The target was a transposase from Chryseobacterium: MNIKNIHIGNMIRCKVEEHQISIERISRFLNRTDDEIEMMYQAKSIDTDVLLKWCKLLKFDFFRFYTGHLILYAPQARIDNTTGKNGNTMVFRKSIYTQEVKDFILEKIERGTMTASEVVDRYKIPKTTLYKWLKKI

The starting design was an antibody Fv: VH: QVQLQESGPGLVKPSQTLSLTCSFSGFSEPLSKIKLGWIRQPSGKGLEWLAYIFLDGEKFYNPSLKSRLTISKDTSKNQVSLKITSVTAADTAVYFCARVRRGVLPYWGQGTLVTVSS VL: DIQMTQSTSSLSASVGDRVTITCRASQRVGIDVAWYQQKPGKAVKLLIYYVDLLYSGVPSRFSGSGSGTDYTLTISSLQQEDFATYFCQQHYYNRTTFGQGTKLEIK

Co-folded model of the target and the binder:
């Protein structure tokens, strides 16, 4: 799976096949014809409101493919620090790193195109997080 | 279980080309992700890195020796080879094949001695 | 060209001693440092990687640390089987160099 070239329709179709959801249920939930659904499977892009409906139907967060992609361009800093600093927000914490993002970063280190220090600086990955990934050899 | 076995000529005359082969087996990862390396050790001396190769073909050489080194692979035979041209007595060493993971060398072969002598 | 210097070539110690072996990089290499053990007639063994991570199967008496360009391997209570030669390695940008080695001998 190429993290830079997301084909959202194909990813949705794979999840439909995994969940074995009938076309009738999909059609009813999305309020779309079978032909429209098939066109979505072929589409490289989809409206975000429609993508949200797919997420609800399949109980799967397709937006993570895009947020994982964004880590390479607009890294988030210290999400855990922000949560811990104020203490009065009930925020559900999840890993923001997909396996695809981890694999991309580890491949950079594997090929020697970036050092661990450069990865931390460029992608704003906490040293402790990266260390956990490097521990598996 | 990963296994690495070096083989070489034992004795090579000066000015000739030294050829080494590493036979490998037991990798659980896809071969395209496997990186192997060659390291040598002259008698009573330290370790010197020579080259790395990914089995997808990407290669890395020690810059001080690059003009004399050629690393190659034959994945159909599960082998990686190293050639060193124009050898001298300074190339006498034990030659090791090693598994490389992100620069670290968790698995080494037993090594093969190559002597450069007339 | 990054040099790794092990200033001590030979070290004598007794079983039970705490032993520290040092290695200095000629420039900063971050966490790209590993330590190896070599015994005559045996395969070279990885001990410590990324400065302080213990490799699978290596006894917990081995540990590593680093600060700046200085890196150390420590054996907290030396055992008979620990008498060997120890090498540090830097692997910055896939260009590896090793220290000259420190031979740990029985006193």
């Amino acid at each position: 799976m190429n993290i830079k070239n997301i084909h959202i329709g194909n990813m949705i179709r794979c999840k439909v096949e995994e969940h074995q959801i009938s076309i009738e249920r999909i059609s009813r939930f999305l309020n779309r014809t079978d032909d429209e659904i098939e066109m979505m499977y072929q589409a490289k892009s989809i409206d975000t409101d429609v993508l949200l409906k797919w997420c609800k139907l399949l109980k799967f967060d397709f937006f993570r493919f895009y947020t994982g992609h964004l880590i390479l361009y607009a890294p988030q800093a210290r999400i855990d620090n922000t949560t811990g600093k104020n203490g009065n927000t009930m925020v559900f914490r999840k890993s923001i790193y997909t396996q695809e993002v981890k694999d991309f970063i580890l491949e950079k280190i594997e090929r020697g195109t970036m050092t661990a220090s450069e990865v931390v600086d460029r992608y704003k990955i906490p040293k402790t997080t990266l260390y956990k990934w490097l521990k598996k050899i | 279980q990963v296994q690495l076995q070096e083989s070489g000529p034992g004795l090579v005359k000066p000015s000739q080309t030294l050829s080494l082969t590493c036979s490998f087996s037991g990798f659980s990862e896809p071969l395209s992700k496997i990186k192997l390396g060659w390291i040598r050790q002259p008698s009573g001396k330290g370790l010197e890195w020579l080259a790395y190769i990914f089995l997808d073909g990407e290669k890395f050489y020690n810059p001080s020796l690059k003009s004399r080194l050629t690393i190659s692979k034959d994945t159909s035979k599960n082998q990686v080879s190293l050639k060193i041209t124009s050898v001298t007595a300074a190339d006498t060493a034990v030659y090791f094949c090693a598994r490389v993971r992100r620069g670290v060398l968790p698995y080494w072969g037993q090594g093969t001695l190559v002597t450069v002598s007339s | 060209d990054i040099q790794m210097t092990q200033s001590t070539s030979s070290l004598s110690a007794s079983v039970g001693d705490r032993v520290t072996i040092t290695c200095r990089a000629s420039q900063r290499v971050g966490i790209d440092v590993a330590w190896y053990q070599q015994k005559p007639g045996k395969a070279v063994k990885l001990l410590i990687y990324y400065v302080d991570l213990l490799y699978s199967g290596v006894p917990s008496r081995f540990s590593g640390s680093g600060s700046g360009t200085d890196y150390t391997l420590t054996i907290s209570s030396l055992q008979q089987e620990d008498f060997a030669t120890y090498f540090c390695q830097q692997h910055y940008y896939n260009r590896t160099t090793f220290g000259q080695g420190t031979k740990l001998e029985i006193k």

All structures and binding changes described here were predicted by computation, not observed in experiments.

The first trial, F to E at position 54 of VH (numbering each chain sequentially), was predicted to be very harmful. In CDR-H2, the phenylalanine had rested against the target's E110 and R111. The variant could not be placed reliably on the target, but losing the ring and bringing a negative charge near E110 were both plausible causes. The starting sequence remained the working design.

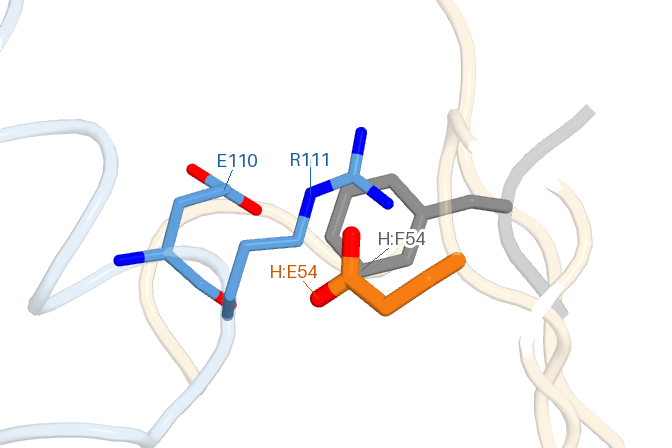
VH F to E at position 54, overlaid on the earlier pose, with the old side chain gray, the new one orange and target E110 and R111 blue. Only one of the repeated predictions is pictured each time, with dashes for its possible hydrogen bonds; the text follows the consensus of the predictions, so the two can differ.

Substituting R to Y at position 102 of VH was predicted to be helpful. This CDR-H3 arginine had touched target I109, formed a salt bridge with E110 and hydrogen-bonded to the K136 backbone. Tyrosine gave up those polar links but kept a backbone hydrogen bond to E110, still lay against I109 and E110, and also reached L106, L134 and I137. Covering this hydrophobic patch apparently outweighed the losses, which included the contacts of VL Y49 with target K135. The substitution entered the working design.

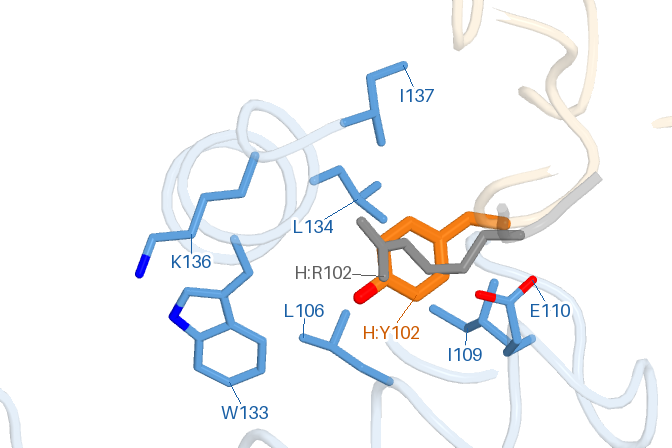
VH R to Y at position 102, with target L106, I109, E110, L134, K136 and I137.

In VL, Y to F at position 50 was predicted to be harmless, with no real gain. The CDR-L2 ring still met target L134, although contact with A116 and a backbone hydrogen bond to Y131 dropped away. The hydroxyl therefore seemed dispensable, but the working design kept tyrosine.

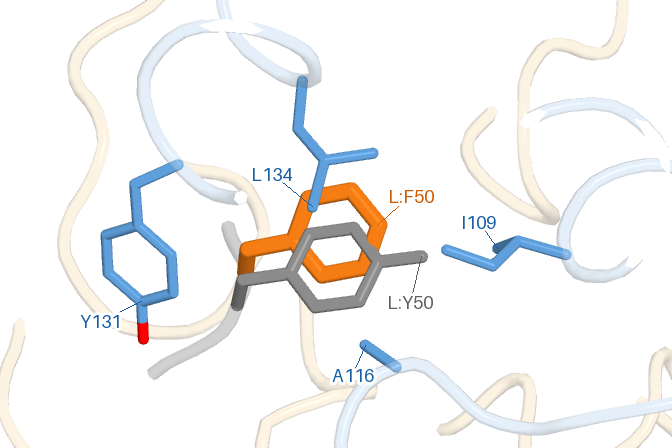
VL Y to F at position 50, among target I109, A116, Y131 and L134.

The prediction for D to S at position 56 of VH was neutral, and it was not adopted. Serine only grazed target R111, where aspartate had made a salt bridge, while VH K35 gained contact with target E110. The bridge may have been expendable because VH E58 also paired with R111.

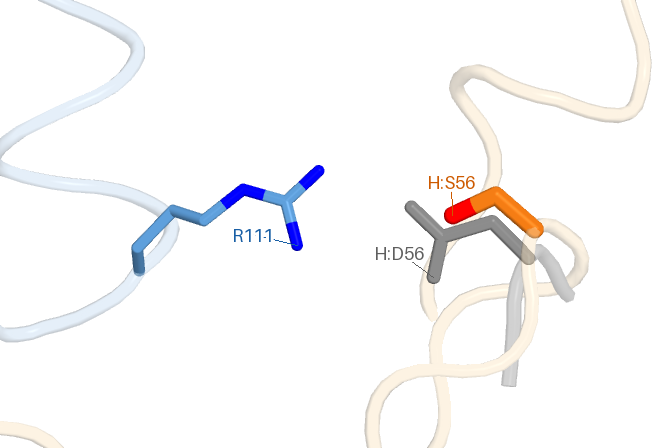
VH D to S at position 56, beside target R111.

Back at VH position 54, F to T was predicted to be very harmful and was discarded. Threonine made no lasting contact with the target. Since an uncharged replacement also fared badly, the likeliest problem in both trials here was losing the broad ring against target E110 and R111.

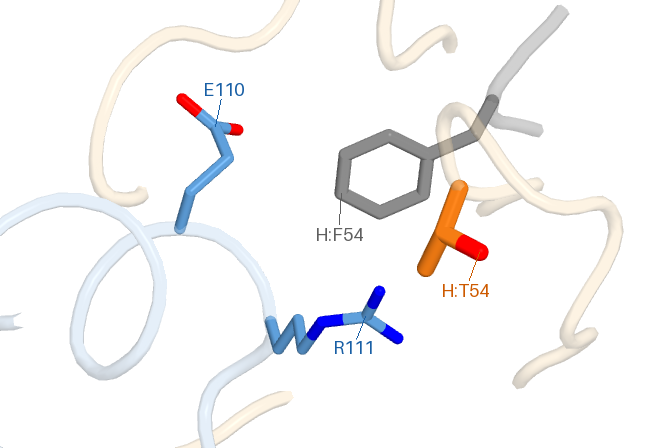
VH F to T at position 54, with target E110 and R111.

The next trial, Y to S at position 93 of VL, was computed to be harmful. This CDR-L3 tyrosine had stretched across target T113, M114, T115 and E118, hydrogen-bonding to the last. Serine held none of these, and neighbouring VL N94 lost its contacts with target R111 and G112. Gains elsewhere, including a hydrogen bond from VL D32 to target S117, evidently did not compensate, so tyrosine stayed.

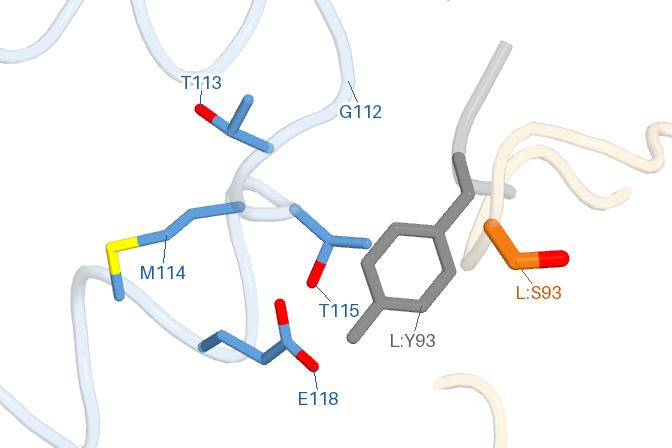
VL Y to S at position 93, with target G112, T113, M114, T115 and E118.

Changing D to E at position 52 of VL was predicted to be helpful. In the working design, this CDR-L2 aspartate had only brushed target Y131. Glutamate lay against that ring, hydrogen-bonded to it and formed a salt bridge with target K127, while VL Y50 also settled against Y131. The extra methylene probably let the same charge reach its partners. This substitution was carried forward.

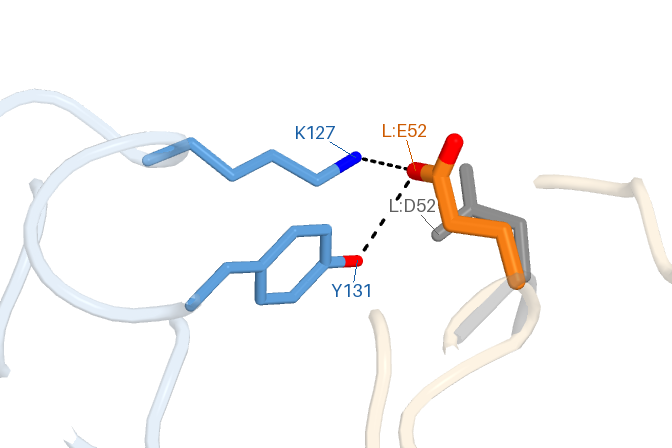
VL D to E at position 52, near target K127 and Y131.

In CDR-L1, I to L at position 31 of VL was expected to be helpful and joined the working design. Isoleucine had touched only target A116, whereas leucine also reached K127, suggesting that branching farther from the backbone fitted this surface better. Elsewhere, VH K35 gained a salt bridge with target E110 and VH V104 lost contact with target I137, so the benefit may not have been wholly local.

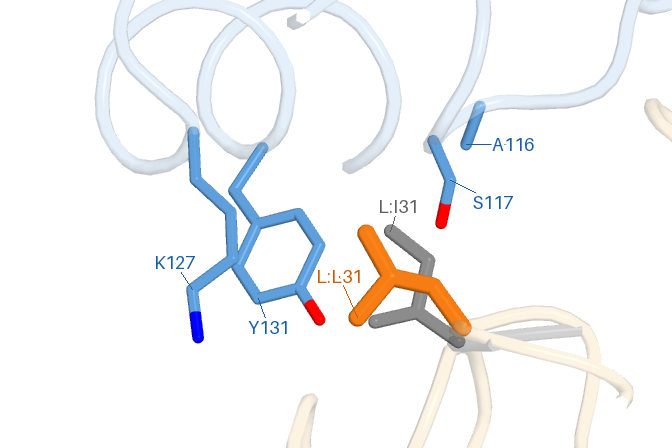
VL I to L at position 31, with target A116, S117, K127 and Y131.

Next door, G to T at position 30 of VL was predicted to be harmless. Threonine leaned against target S117, which glycine had scarcely reached, but the added contact brought no clear advantage and glycine was retained.

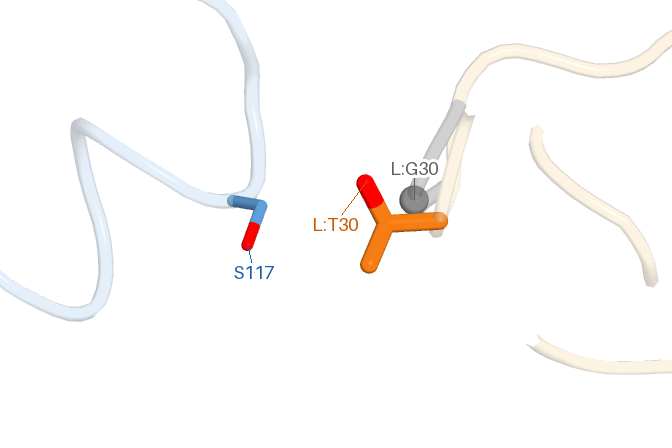
VL G to T at position 30, beside target S117.

For L to Y at position 31 of VL, the predicted effect was neutral. Tyrosine preserved the contacts with target A116 and K127 and added S117. The site seemed to accommodate a ring without rewarding it, and leucine stayed.

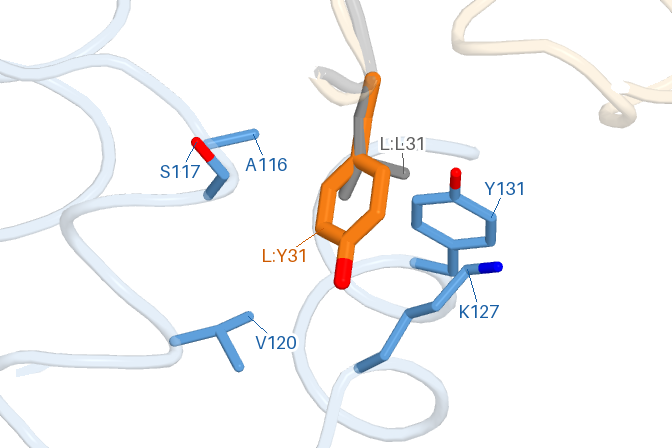
VL L to Y at position 31, with target A116, S117, V120, K127 and Y131.

The substitution Y to R at position 55 of VL was modelled as harmless but was not kept. Arginine largely gave up tyrosine's contact with target I137, perhaps at little cost because other residues, including VH Y102, also covered that side chain.

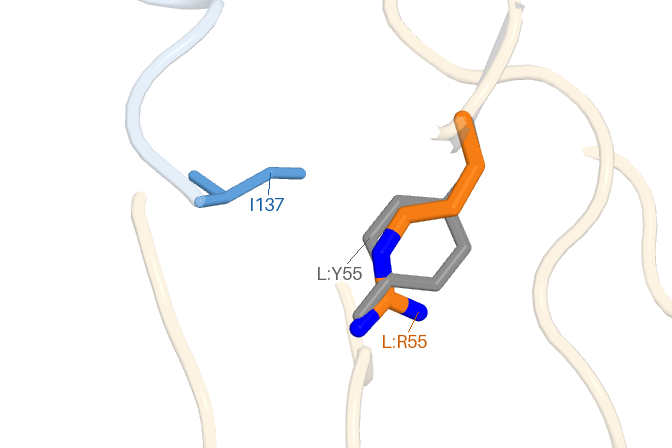
VL Y to R at position 55, near target I137.

Shortening E to D at position 58 of VH was predicted to make little difference. Either acid formed a salt bridge with target R111, suggesting some latitude in length here. The working design kept glutamate.

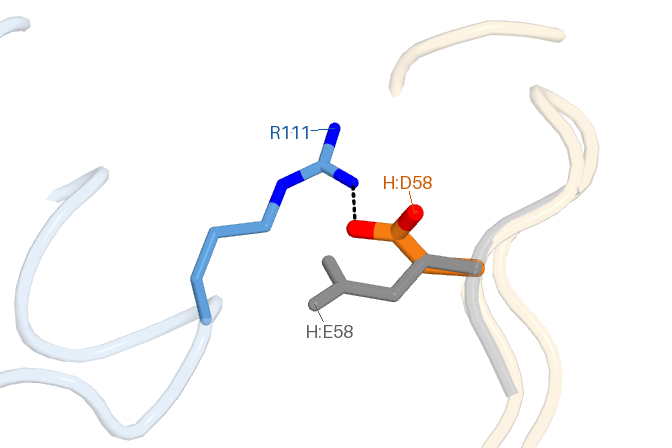
VH E to D at position 58, beside target R111.

At VL position 50, Y to D was predicted to be very harmful and was rejected. The backbone hydrogen bond to target Y131 survived, but the ring's packing against A116, Y131 and L134 vanished, as did the salt bridge between VH K35 and target E110. Given that phenylalanine had been tolerated, this largely nonpolar patch appeared to suit an aromatic ring far better than a small acid, which is costly to shield from water.

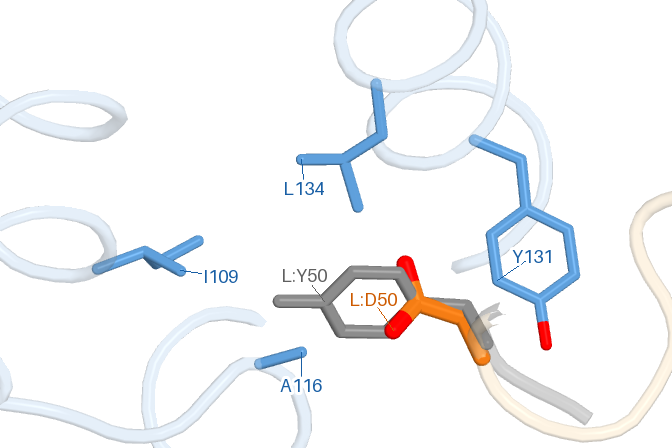
VL Y to D at position 50, among target I109, A116, Y131 and L134.

A trial of L to Q at position 31 of VL was computed to be harmful. Glutamine hydrogen-bonded to target Y131 but lost the contacts with A116 and K127 that leucine and tyrosine had shared. That packing was probably worth more than the new polar bond, and leucine remained.

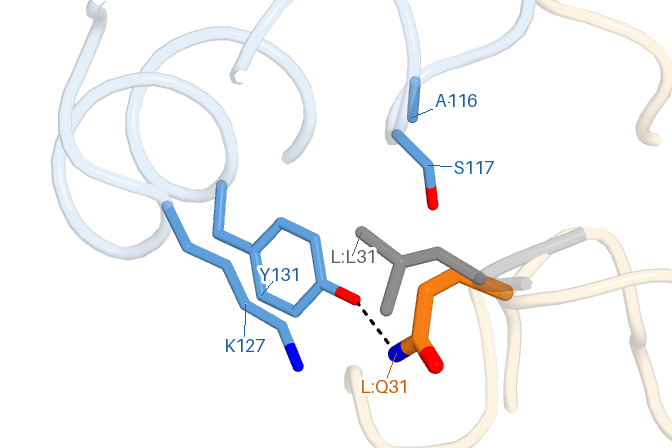
VL L to Q at position 31, with target A116, S117, K127 and Y131.

Exchanging V to I at position 51 of VL was predicted to be harmless. Both side chains merely skimmed target Y131, and VL Y93 lost contact with target T113 without evident cost. The working design was unchanged.

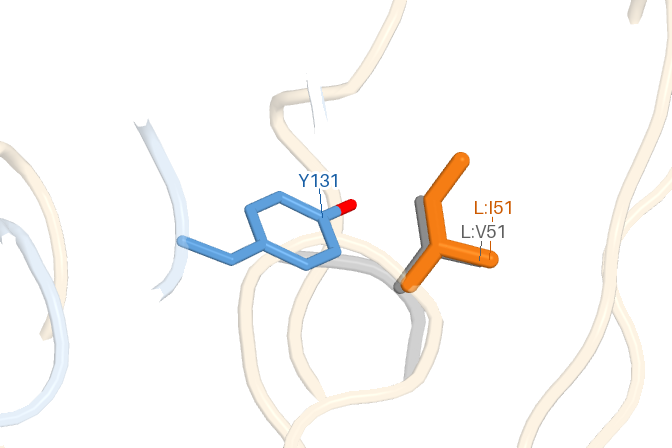
VL V to I at position 51, near target Y131.

The best design in the series combined R to Y at position 102 of VH with D to E at position 52 and I to L at position 31 of VL. It had a confidently modelled interface and was predicted to bind far better than the start: VH: QVQLQESGPGLVKPSQTLSLTCSFSGFSEPLSKIKLGWIRQPSGKGLEWLAYIFLDGEKFYNPSLKSRLTISKDTSKNQVSLKITSVTAADTAVYFCARVRYGVLPYWGQGTLVTVSS VL: DIQMTQSTSSLSASVGDRVTITCRASQRVGLDVAWYQQKPGKAVKLLIYYVELLYSGVPSRFSGSGSGTDYTLTISSLQQEDFATYFCQQHYYNRTTFGQGTKLEIK

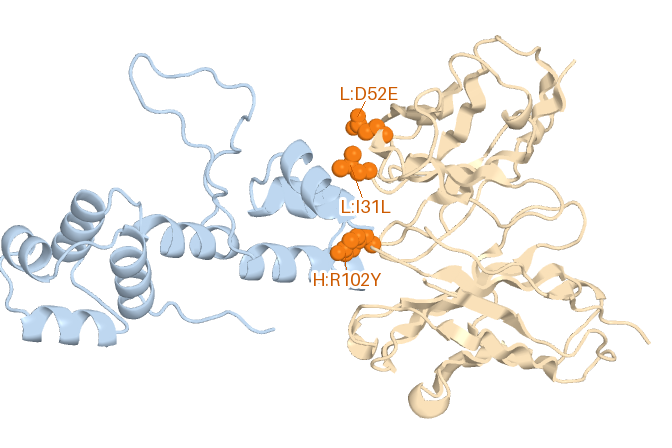
The final complex, with the target pale blue, the binder pale orange and side chains differing from the start as orange spheres.

Against this target, the predictions favored an interface carried by large aromatic side chains: phenylalanine at VH 54 against target E110 and R111, tyrosine at VH 102 on the hydrophobic patch around target I109 and L134, either ring at VL 50 beside L134, and tyrosine at VL 93 along target T113 to E118. They also preferred leucine or tyrosine at VL 31, spanning target A116 and K127, and an acid at VL 52 long enough to reach K127. VH 56 and 58 and VL 30, 51 and 55 tolerated the substitutions tried without benefiting. The changes to avoid were those that traded the key rings for small or acidic side chains, or the packing at VL 31 for a hydrogen bond.